Substitutions in an antibody Fv against a Streptomyces RidA family protein

Target sequence: MERDAVNPVSWSVGMGFNQGEIVSGHSRTLYISGQTAMSKDGRPEHDGDMAAQLALSVDNVEAVLAEADMSLANLVRLNVYTTDVDLLFQHYGVLSGRLGAAGVAPTTTMLGVNRLAVPGQMVELEGTAVA

Starting Fv: VH: EVQLVESGGGLVQPGGSLRLSCAASGFTLSYYAMTWVRQAPGKGLEWVSVILVKGKTRYADSVKGRFTISRHNSKNTLFLQMNSLRAEDTAVYYCARFFGISAMDVWGQGTTVTVSS VL: DIQMTQSPSSLSASVGDRVTITCRASQSTKGGVNWYQQKPGKAPKLLIFATFFLHTGAPSRFSGSGSGTDFTLTISSLQPEDFATYYCQQGDKNFRLTFGQGTKLEIK

In silico complex, binder last:
């Protein structure tokens, strides 16, 4: 499997994401449902705490990856949905720190939304991984 | 609000040791990559060390083998253990929080280390 | 490691002037550069990240540009509080950081 970053401009790399990425010769694709700050028992956690919600949402993405014998390094695509873009950016280092530690810069979209499906949740991560 | 406060600096003889502390408030330190940057008197900024979210560490060549970065999550505190200190380690030491993959958006006010006989 | 060379090392300017500070990397930076302002006795303050983006709370008179090895910080109309030392800085995916030597901006 080969992964080739496509960056006609460099600004997104400094934020921790590639403009594009070519994936060649992979055998498996994992589509990851939106992950929020949900406990293993299905309870929403960390009401009012964007940083803690973001950290747990990444943990939940990792848990899905681990069940597929993958890690954050396998992410090629990440969608970030938030009810408060400015607040998320104040805590962006939580997300960028986790992806950076894994050596990955997935193509990324971040959007503000009116609300998430689970009350009290302020951030949701949707991903695609390859192996 | 969001704040970093360094402590533990002082005067030390060459070959001595110090442990610097950096207390974080207003955010959870363990969610972020954290770094030490130093500035010798009248000089520019020099990166010293980083600890990543999962605990992996990196060091500048000038301090590798002598300095150890660590953190205590329950105390929300970052540390820099400095051993075998040299005159060229004399500087103000800042702790800082990563934003993105390389930028540092929150800095402490620094703590001064002086290495002299 | 990538060496960062700033130019000029110091300059004098008047309030209202347009000021340009340059930073050259010894090799292409993939994530661009960040810019910091530091006043005497104070910690550095992030102004610009990822070459172009104004950090929250930084005044809009600051802007960044550049690509590859050549980067620029511009102050469109200098204010009294802008007299400080400015640093460019890069980091890579291995989290090794390097700073330029600094540019001291003084009142004329």
């Amino acid at each position: 499997m080969e992964r080739d970053a496509v960056n006609p401009v460099s600004w997104s790399v400094g934020m921790g994401f590639n403009q594009g990425e070519i994936v060649s010769g992979h055998s498996r694709t994992l589509y990851i449902s939106g992950q929020t700050a949900m406990s293993k028992d299905g309870r929403p956690e960390h009401d009012g705490d964007m940083a803690a919600q973001l950290a747990l949402s990444v943990d939940n993405v990792e848990a899905v990856l681990a069940e597929a014998d993958m890690s954050l390094a396998n992410l090629v695509r990440l969608n970030v949905y938030t009810t408060d873009v400015d607040l998320l950016f104040q805590h962006y280092g939580v997300l960028s720190g986790r992806l950076g530690a894994a050596g990955v810069a997935p193509t990324t979209t971040m959007l503000g939304v009116n609300r998430l499906a689970v009350p009290g949740q302020m951030v949701e991560l949707e991903g695609t991984a390859v192996a | 609000e969001v704040q970093l406060v360094e402590s533990g600096g002082g005067l030390v003889q060459p070959g001595g040791s110090l442990r610097l502390s950096c207390a974080a408030s207003g955010f959870t330190l363990s969610y972020y990559a954290m770094t030490w940057v130093r500035q010798a008197p009248g000089k520019g900024l020099e990166w010293v060390s980083v600890i990543l979210v999962k605990g992996k560490t990196r060091y500048a060549d000038s301090v590798k083998g002598r300095f150890t970065i660590s953190r205590h999550n329950s105390k929300n505190t970052l540390f820099l253990q400095m051993n075998s200190l040299r005159a060229e380690d004399t500087a103000v030491y800042y702790c800082a929080r990563f934003f993105g993959i390389s930028a540092m958006d929150v800095w402490g006010q620094g703590t001064t280390v002086t290495v002299s006989s | 490691d990538i060496q960062m060379t700033q130019s000029p090392s110091s300059l004098s300017a008047s309030v209202g002037d347009r000021v340009t500070i340059t930073c050259r990397a010894s090799q292409s930076t993939k994530g661009g550069v960040n810019w910091y302002q530091q006043k005497p006795g104070k910690a550095p303050k992030l102004l610009i990240f990822a070459t172009f983006f104004l950090h929250t709370g930084a005044p809009s008179r600051f802007s960044g540009s550049g690509s590859g090895t050549d980067f620029t910080l511009t102050i469109s109309s200098l204010q009294p509080e802008d007299f400080a030392t400015y640093y460019c800085q890069q980091g890579d995916k291995n989290f090794r950081l390097t700073f330029g030597q600094g540019t001291k901006l003084e009142i004329k």

The site is largely helical, spanning target V13 to M15, A51 to A55 and F89 to A101, with S10, W11 and G16 in neighbouring loops. Binder residues are marked VH or VL and numbered sequentially along each chain. All structures and outcomes are computed, and none has been confirmed by experiment. Each mutant is made from, and compared with, the best design so far, called the baseline.

Problem. VH Y31 packs against target A51, A52, A55 and V94. VH K54 forms a salt bridge with target E62 and lies against R98, while VH I101 touches target G14. Is predicted binding better or worse with VH Y31->V + K54->Y + I101->L?

Solution. Much worse, most likely. The mutant cannot be placed reliably on the target. Losing a broad aromatic contact and a salt bridge could both matter, but the effects cannot be separated.

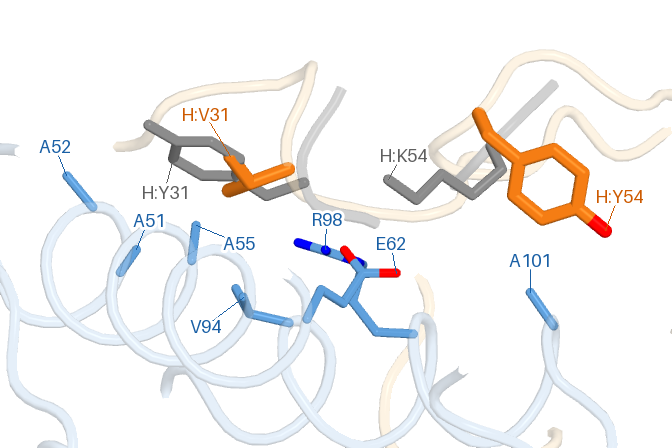
VH Y31->V + K54->Y near target A51, A52, A55, E62, V94, R98 and A101, with old side chains gray, new ones orange and target residues blue. Throughout, dashed lines are the polar contacts of just the one model drawn; the description keeps to bonds found in a majority of the models.

Problem. VL F52, in CDR-L2, rests on target W11. Is VL F52->N predicted to gain affinity?

Solution. No, predicted affinity falls sharply, and no dependable pose emerges. A small polar amide probably cannot replace a phenyl ring against the tryptophan.

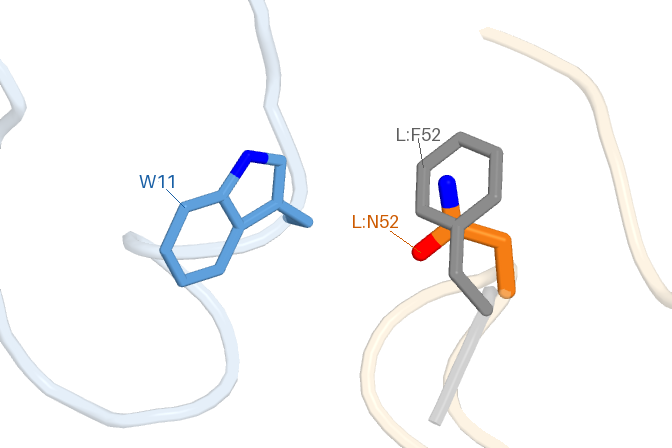
VL F52->N beside target W11.

Problem. The backbone of VH G100 hydrogen-bonds to target S96, and the framework residue VL F49 packs against target M15. What would you expect from VH G100->K + VL F49->V?

Solution. Expect far weaker binding, with no settled pose. Lysine may be hard to accommodate with its length and charge, or valine may leave the methionine uncovered.

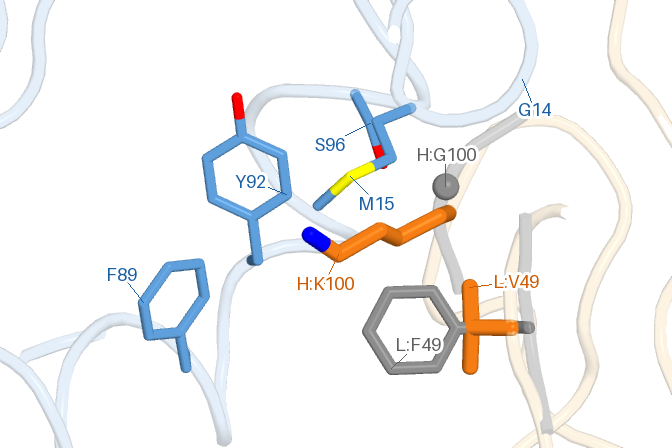
VH G100->K + VL F49->V with target G14, M15, F89, Y92 and S96.

Problem. VH I101 touches target G14, VL G31 grazes target V13 and G14, and VL F52 meets target W11. What does VH I101->Q + VL G31->D + VL F52->N do to modelled binding?

Solution. It becomes much weaker, and the placement is uncertain. VL F52->N has a similar effect alone, so this says little about the other substitutions.

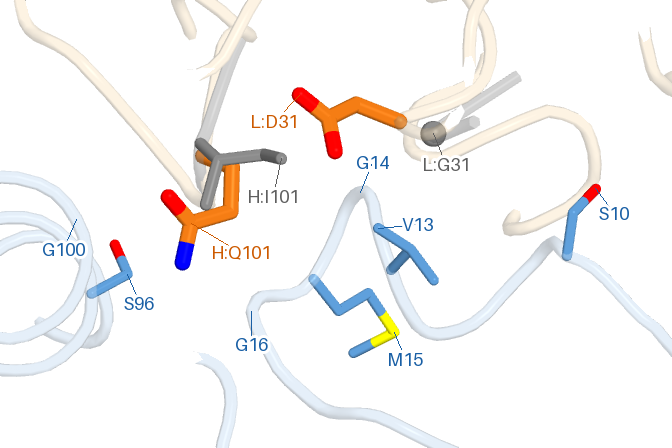
VH I101->Q + VL G31->D near target S10, V13 to G16, S96 and G100.

Problem. VH Y31 covers the target's alanine patch around A52, and VH F99 packs against target F89. Does predicted binding improve or worsen with VH Y31->P + F99->Y?

Solution. It most likely worsens greatly, and no reliable complex is found. Proline removes the aromatic ring and constrains CDR-H1, though the added hydroxyl in CDR-H3 could also be responsible.

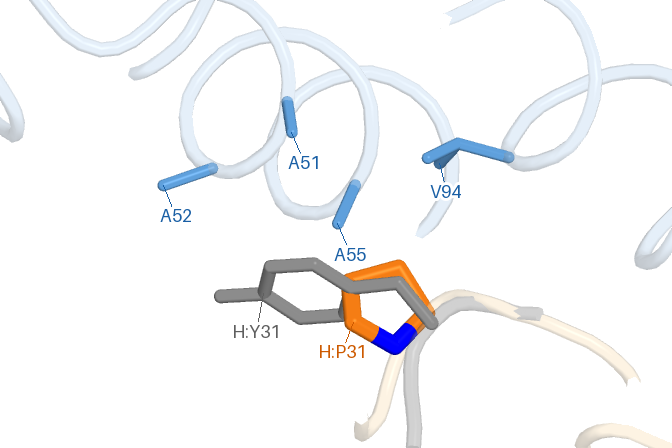
VH Y31->P opposite target A51, A52, A55 and V94.

Problem. VH F99 contacts target F89, and VL F53 lies against target W11 and M15. Does VH F99->I + VL F53->Y raise predicted affinity?

Solution. No, it lowers it steeply, leaving no trustworthy pose. Both positions face hydrophobic partners, so either the lost ring or the new hydroxyl might spoil the fit.

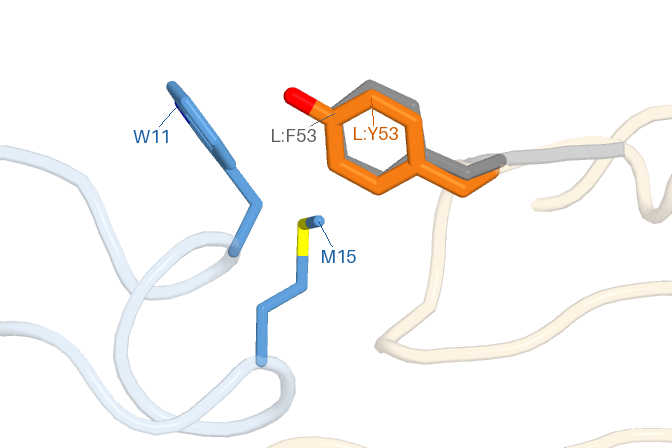
VL F53->Y beside target W11 and M15.

Problem. VH Y32 hydrogen-bonds to target H91 and packs against G93 and V94. VH F98 brushes target G93, and VL F95 sits on target G100. What would you expect from VH Y32->F + VH F98->Y + VL F95->L?

Solution. Expect much weaker binding, with the Fv's position unresolved. Phenylalanine lacks the hydroxyl that presumably bonds to the histidine, but the other substitutions may contribute too.

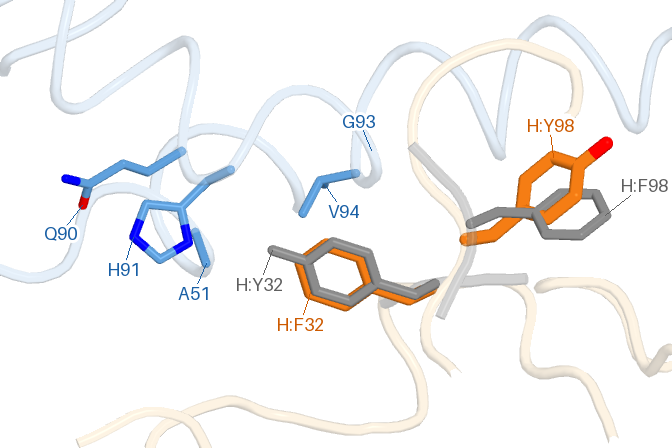
VH Y32->F + F98->Y near target A51, Q90, H91, G93 and V94.

Problem. VH Y32 meets target H91, G93 and V94, while VH F99 meets target F89. How does VH Y32->L + F99->Y affect modelled binding?

Solution. It becomes far weaker, without a credible pose. Leucine offers neither a ring nor a hydrogen-bonding side chain, although this pair cannot show which substitution matters.

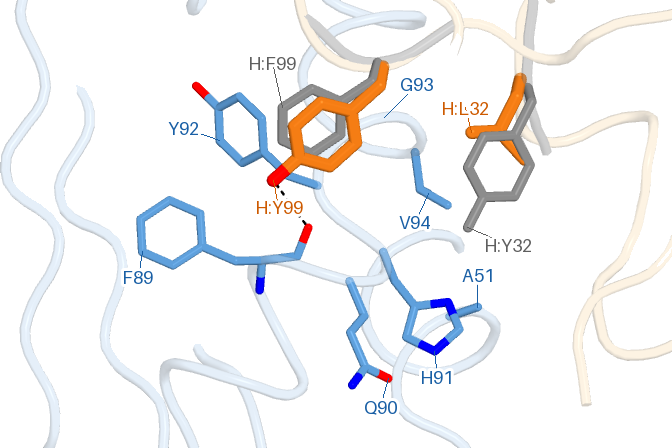
VH Y32->L + F99->Y with target A51 and F89 to V94.

Problem. VH Y32 bonds to target H91 and lies along G93 and V94. Is predicted binding better or worse with VH Y32->L alone?

Solution. Much worse, most likely, and again the pose is uncertain. This substitution is enough for a large loss, so the cost of VH F99->Y remains unknown. Tyrosine probably suits this spot by combining flat packing with a polar tip.

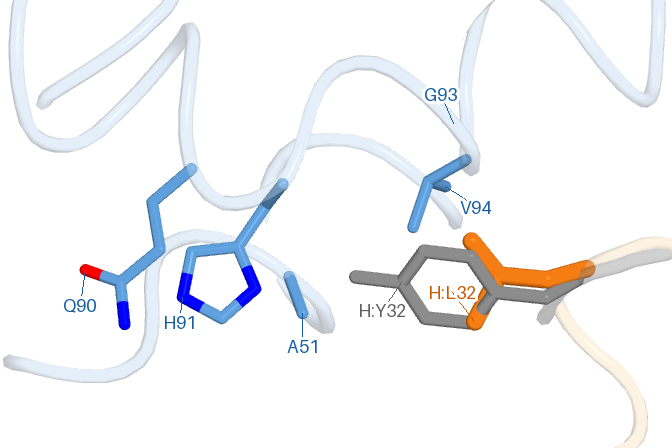
VH Y32->L near target A51, Q90, H91, G93 and V94.

Problem. VL F52 packs against target W11. Is VL F52->W a predicted gain in affinity?

Solution. No, predicted affinity drops, though less than with asparagine. The new ring still contacts target W11. An aromatic side chain seems to preserve the pose, with phenylalanine perhaps the better size.

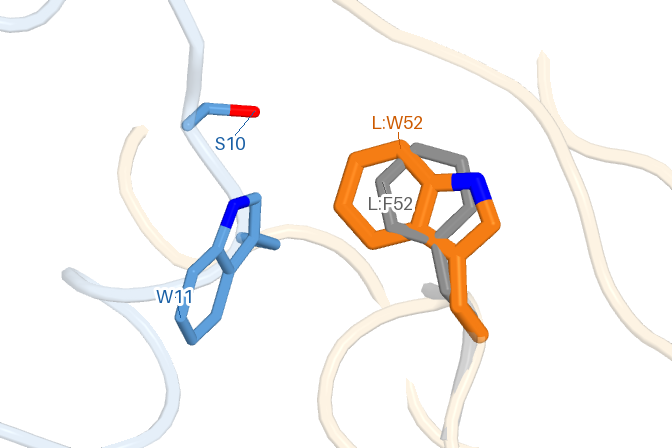
VL F52->W beside target S10 and W11.

Problem. VH K54 pairs with target E62 but also sits near the like-charged R98. VH I101 touches target G14, and VL G31 skims target V13 and G14. What would you expect from VH K54->N + VH I101->V + VL G31->M?

Solution. Expect stronger binding, probably. All three substitutions enter the baseline. VH N54 packs against target A101, giving up both the salt bridge and the repulsion. VH V101 keeps the contact with target G14, and VL M31 touches the target only lightly. Relief of the repulsion or a snugger valine could explain the gain, but neither is tested alone.

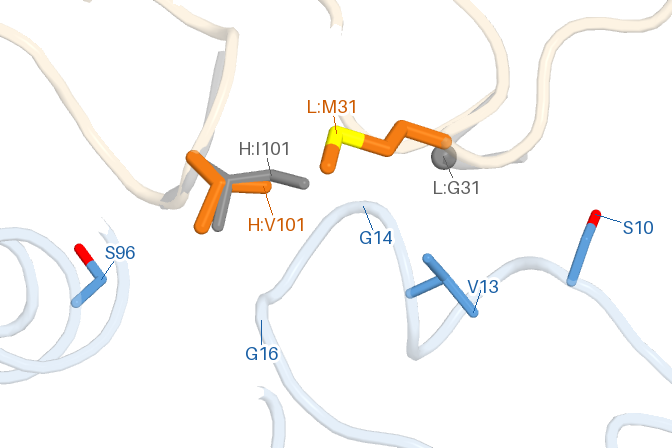
VH I101->V + VL G31->M near target S10, V13, G14, G16 and S96.

Problem. VH N54 now rests on target A101, and VH G100 makes its backbone bond to target S96. What does VH N54->W + G100->I do to modelled binding?

Solution. It becomes much weaker, and no convincing pose remains. Either larger, hydrophobic side chain could crowd the target helix running from S96 to A101.

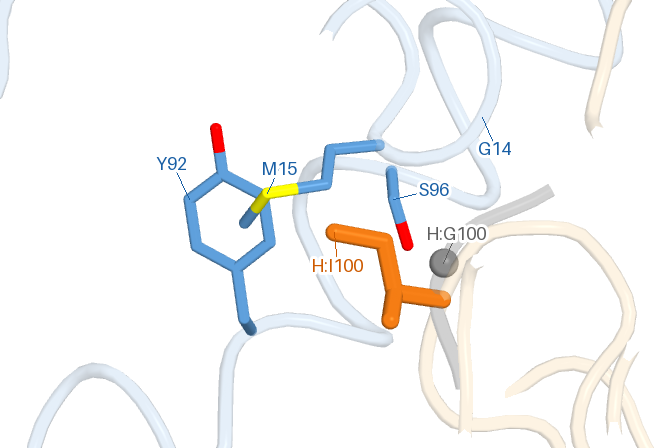
VH G100->I with target G14, M15, Y92 and S96.

Problem. VL A50, in CDR-L2, touches target G14. Does predicted binding improve or worsen with VL A50->E?

Solution. It most likely improves, and VL E50 joins the baseline. The glutamate reaches target W11 and M15 as well as G14. VH F99 gains packing against target M15 and Y92, and VH V101 forms a backbone-to-backbone hydrogen bond with target G14. No salt bridge appears, so the benefit probably comes from added reach and a better-seated CDR-H3.

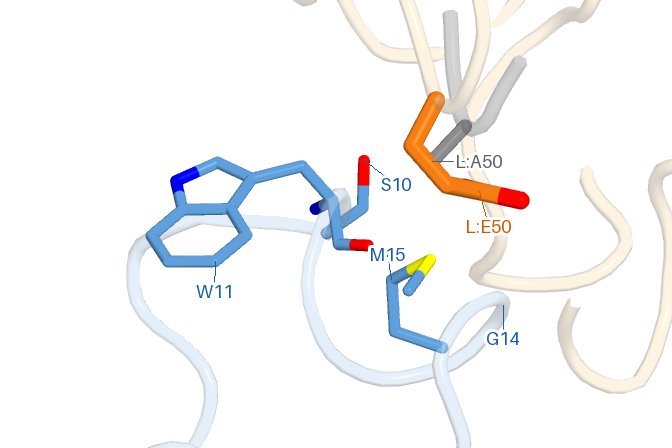
VL A50->E beside target S10, W11, G14 and M15.

Problem. VH Y31 covers target A51, A52, A55 and V94, and VH G100 bonds through its backbone to target S96. Does VH Y31->V + G100->Y raise predicted affinity?

Solution. No, it cuts it severely, and the mutant has no reliable pose of its own. Valine may be too short to cover the alanine patch, and tyrosine too bulky for the glycine's place.

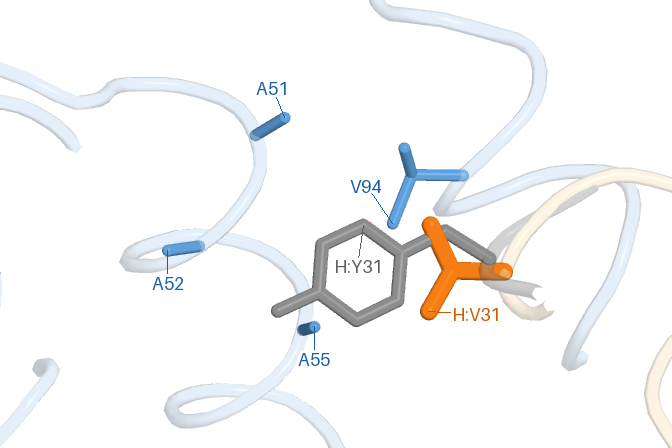
VH Y31->V, laid onto the baseline's pose, opposite target A51, A52, A55 and V94.

Problem. VL K30, in CDR-L1, makes only glancing contact with target S10 and V13. What would you expect from VL K30->I?

Solution. Expect far weaker binding. The isoleucine still grazes target S10 but not V13, and VL E50 loses its packing against target W11. These small changes do not explain so large a drop.

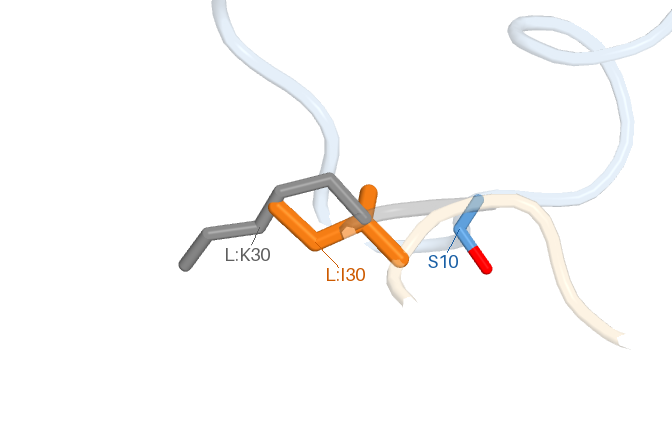
VL K30->I beside target S10.

Problem. VH A33 has no consistent target contact, and VH G100 has its backbone bond to target S96. How does VH A33->N + G100->T affect modelled binding?

Solution. It becomes stronger, and both substitutions are kept. VH N33 packs against target G97, and VH T100 against target M15. VH V53 loses target G97, VH F99 loses target M15, and VH R97 loses a hydrogen bond to the backbone of target Q90. The new residues appear to take over neighbouring contacts, though their shares of the gain are unknown. Position 100 can evidently hold a small polar side chain.

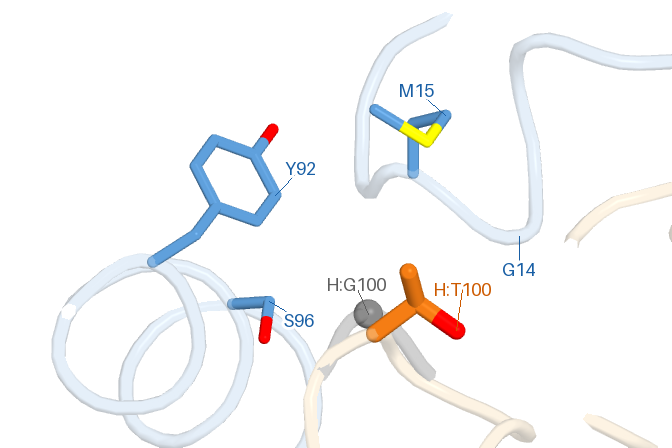
VH G100->T with target G14, M15, Y92 and S96.

The best design carries VH A33->N + K54->N + G100->T + I101->V and VL G31->M + A50->E. It is predicted to bind far better than the starting Fv, with a confidently modelled interface.

Final Fv: VH: EVQLVESGGGLVQPGGSLRLSCAASGFTLSYYNMTWVRQAPGKGLEWVSVILVNGKTRYADSVKGRFTISRHNSKNTLFLQMNSLRAEDTAVYYCARFFTVSAMDVWGQGTTVTVSS VL: DIQMTQSPSSLSASVGDRVTITCRASQSTKMGVNWYQQKPGKAPKLLIFETFFLHTGAPSRFSGSGSGTDFTLTISSLQPEDFATYYCQQGDKNFRLTFGQGTKLEIK

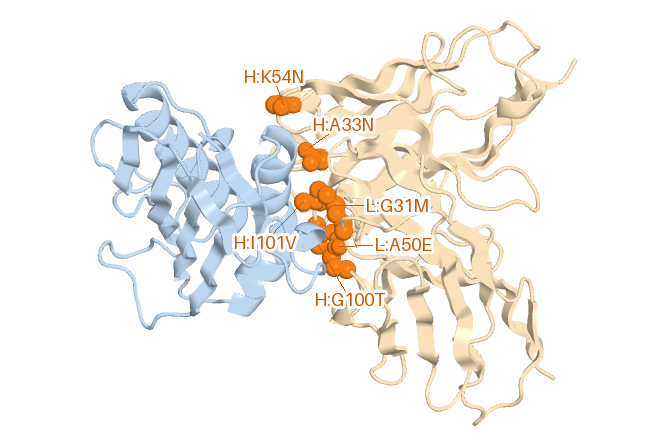
The final complex, with the target pale blue, the binder pale orange and side chains that differ from the start as orange spheres.

The predictions favor aromatic cover on both sides of this site. The clearest cases are tyrosine at VH 32, bonding to target H91, and phenylalanine at VL 52, against target W11. VH Y31 on the alanine patch, VH F99 on target Y92, VL F49 on target M15, VL F53 on target W11 and VL F95 on target G100 also look worth keeping, though they are changed only in combinations.

Along the target helices, the predictions favor compact side chains and backbone hydrogen bonds. In the final model, VH N33 meets target G97, and VH N54 bonds to the backbone of target A101. The backbone of VH F99 bonds to target G93 and S96, VH T100 packs against target M15, and VH V101 bonds to target G14. Longer side chains fit at VL 31 and VL 50, where methionine covers target V13 and G14 and glutamate covers G14 and M15.

The predictions argue against leucine at VH 32, asparagine or tryptophan at VL 52, and isoleucine in place of VL K30, despite that lysine's faint contacts. Large side chains at VH 54 and VH 100 that depart from these choices are doubtful too, since the aromatics tried at 54 and the lysine, isoleucine and tyrosine tried at 100 appear only in combinations predicted to bind far more weakly.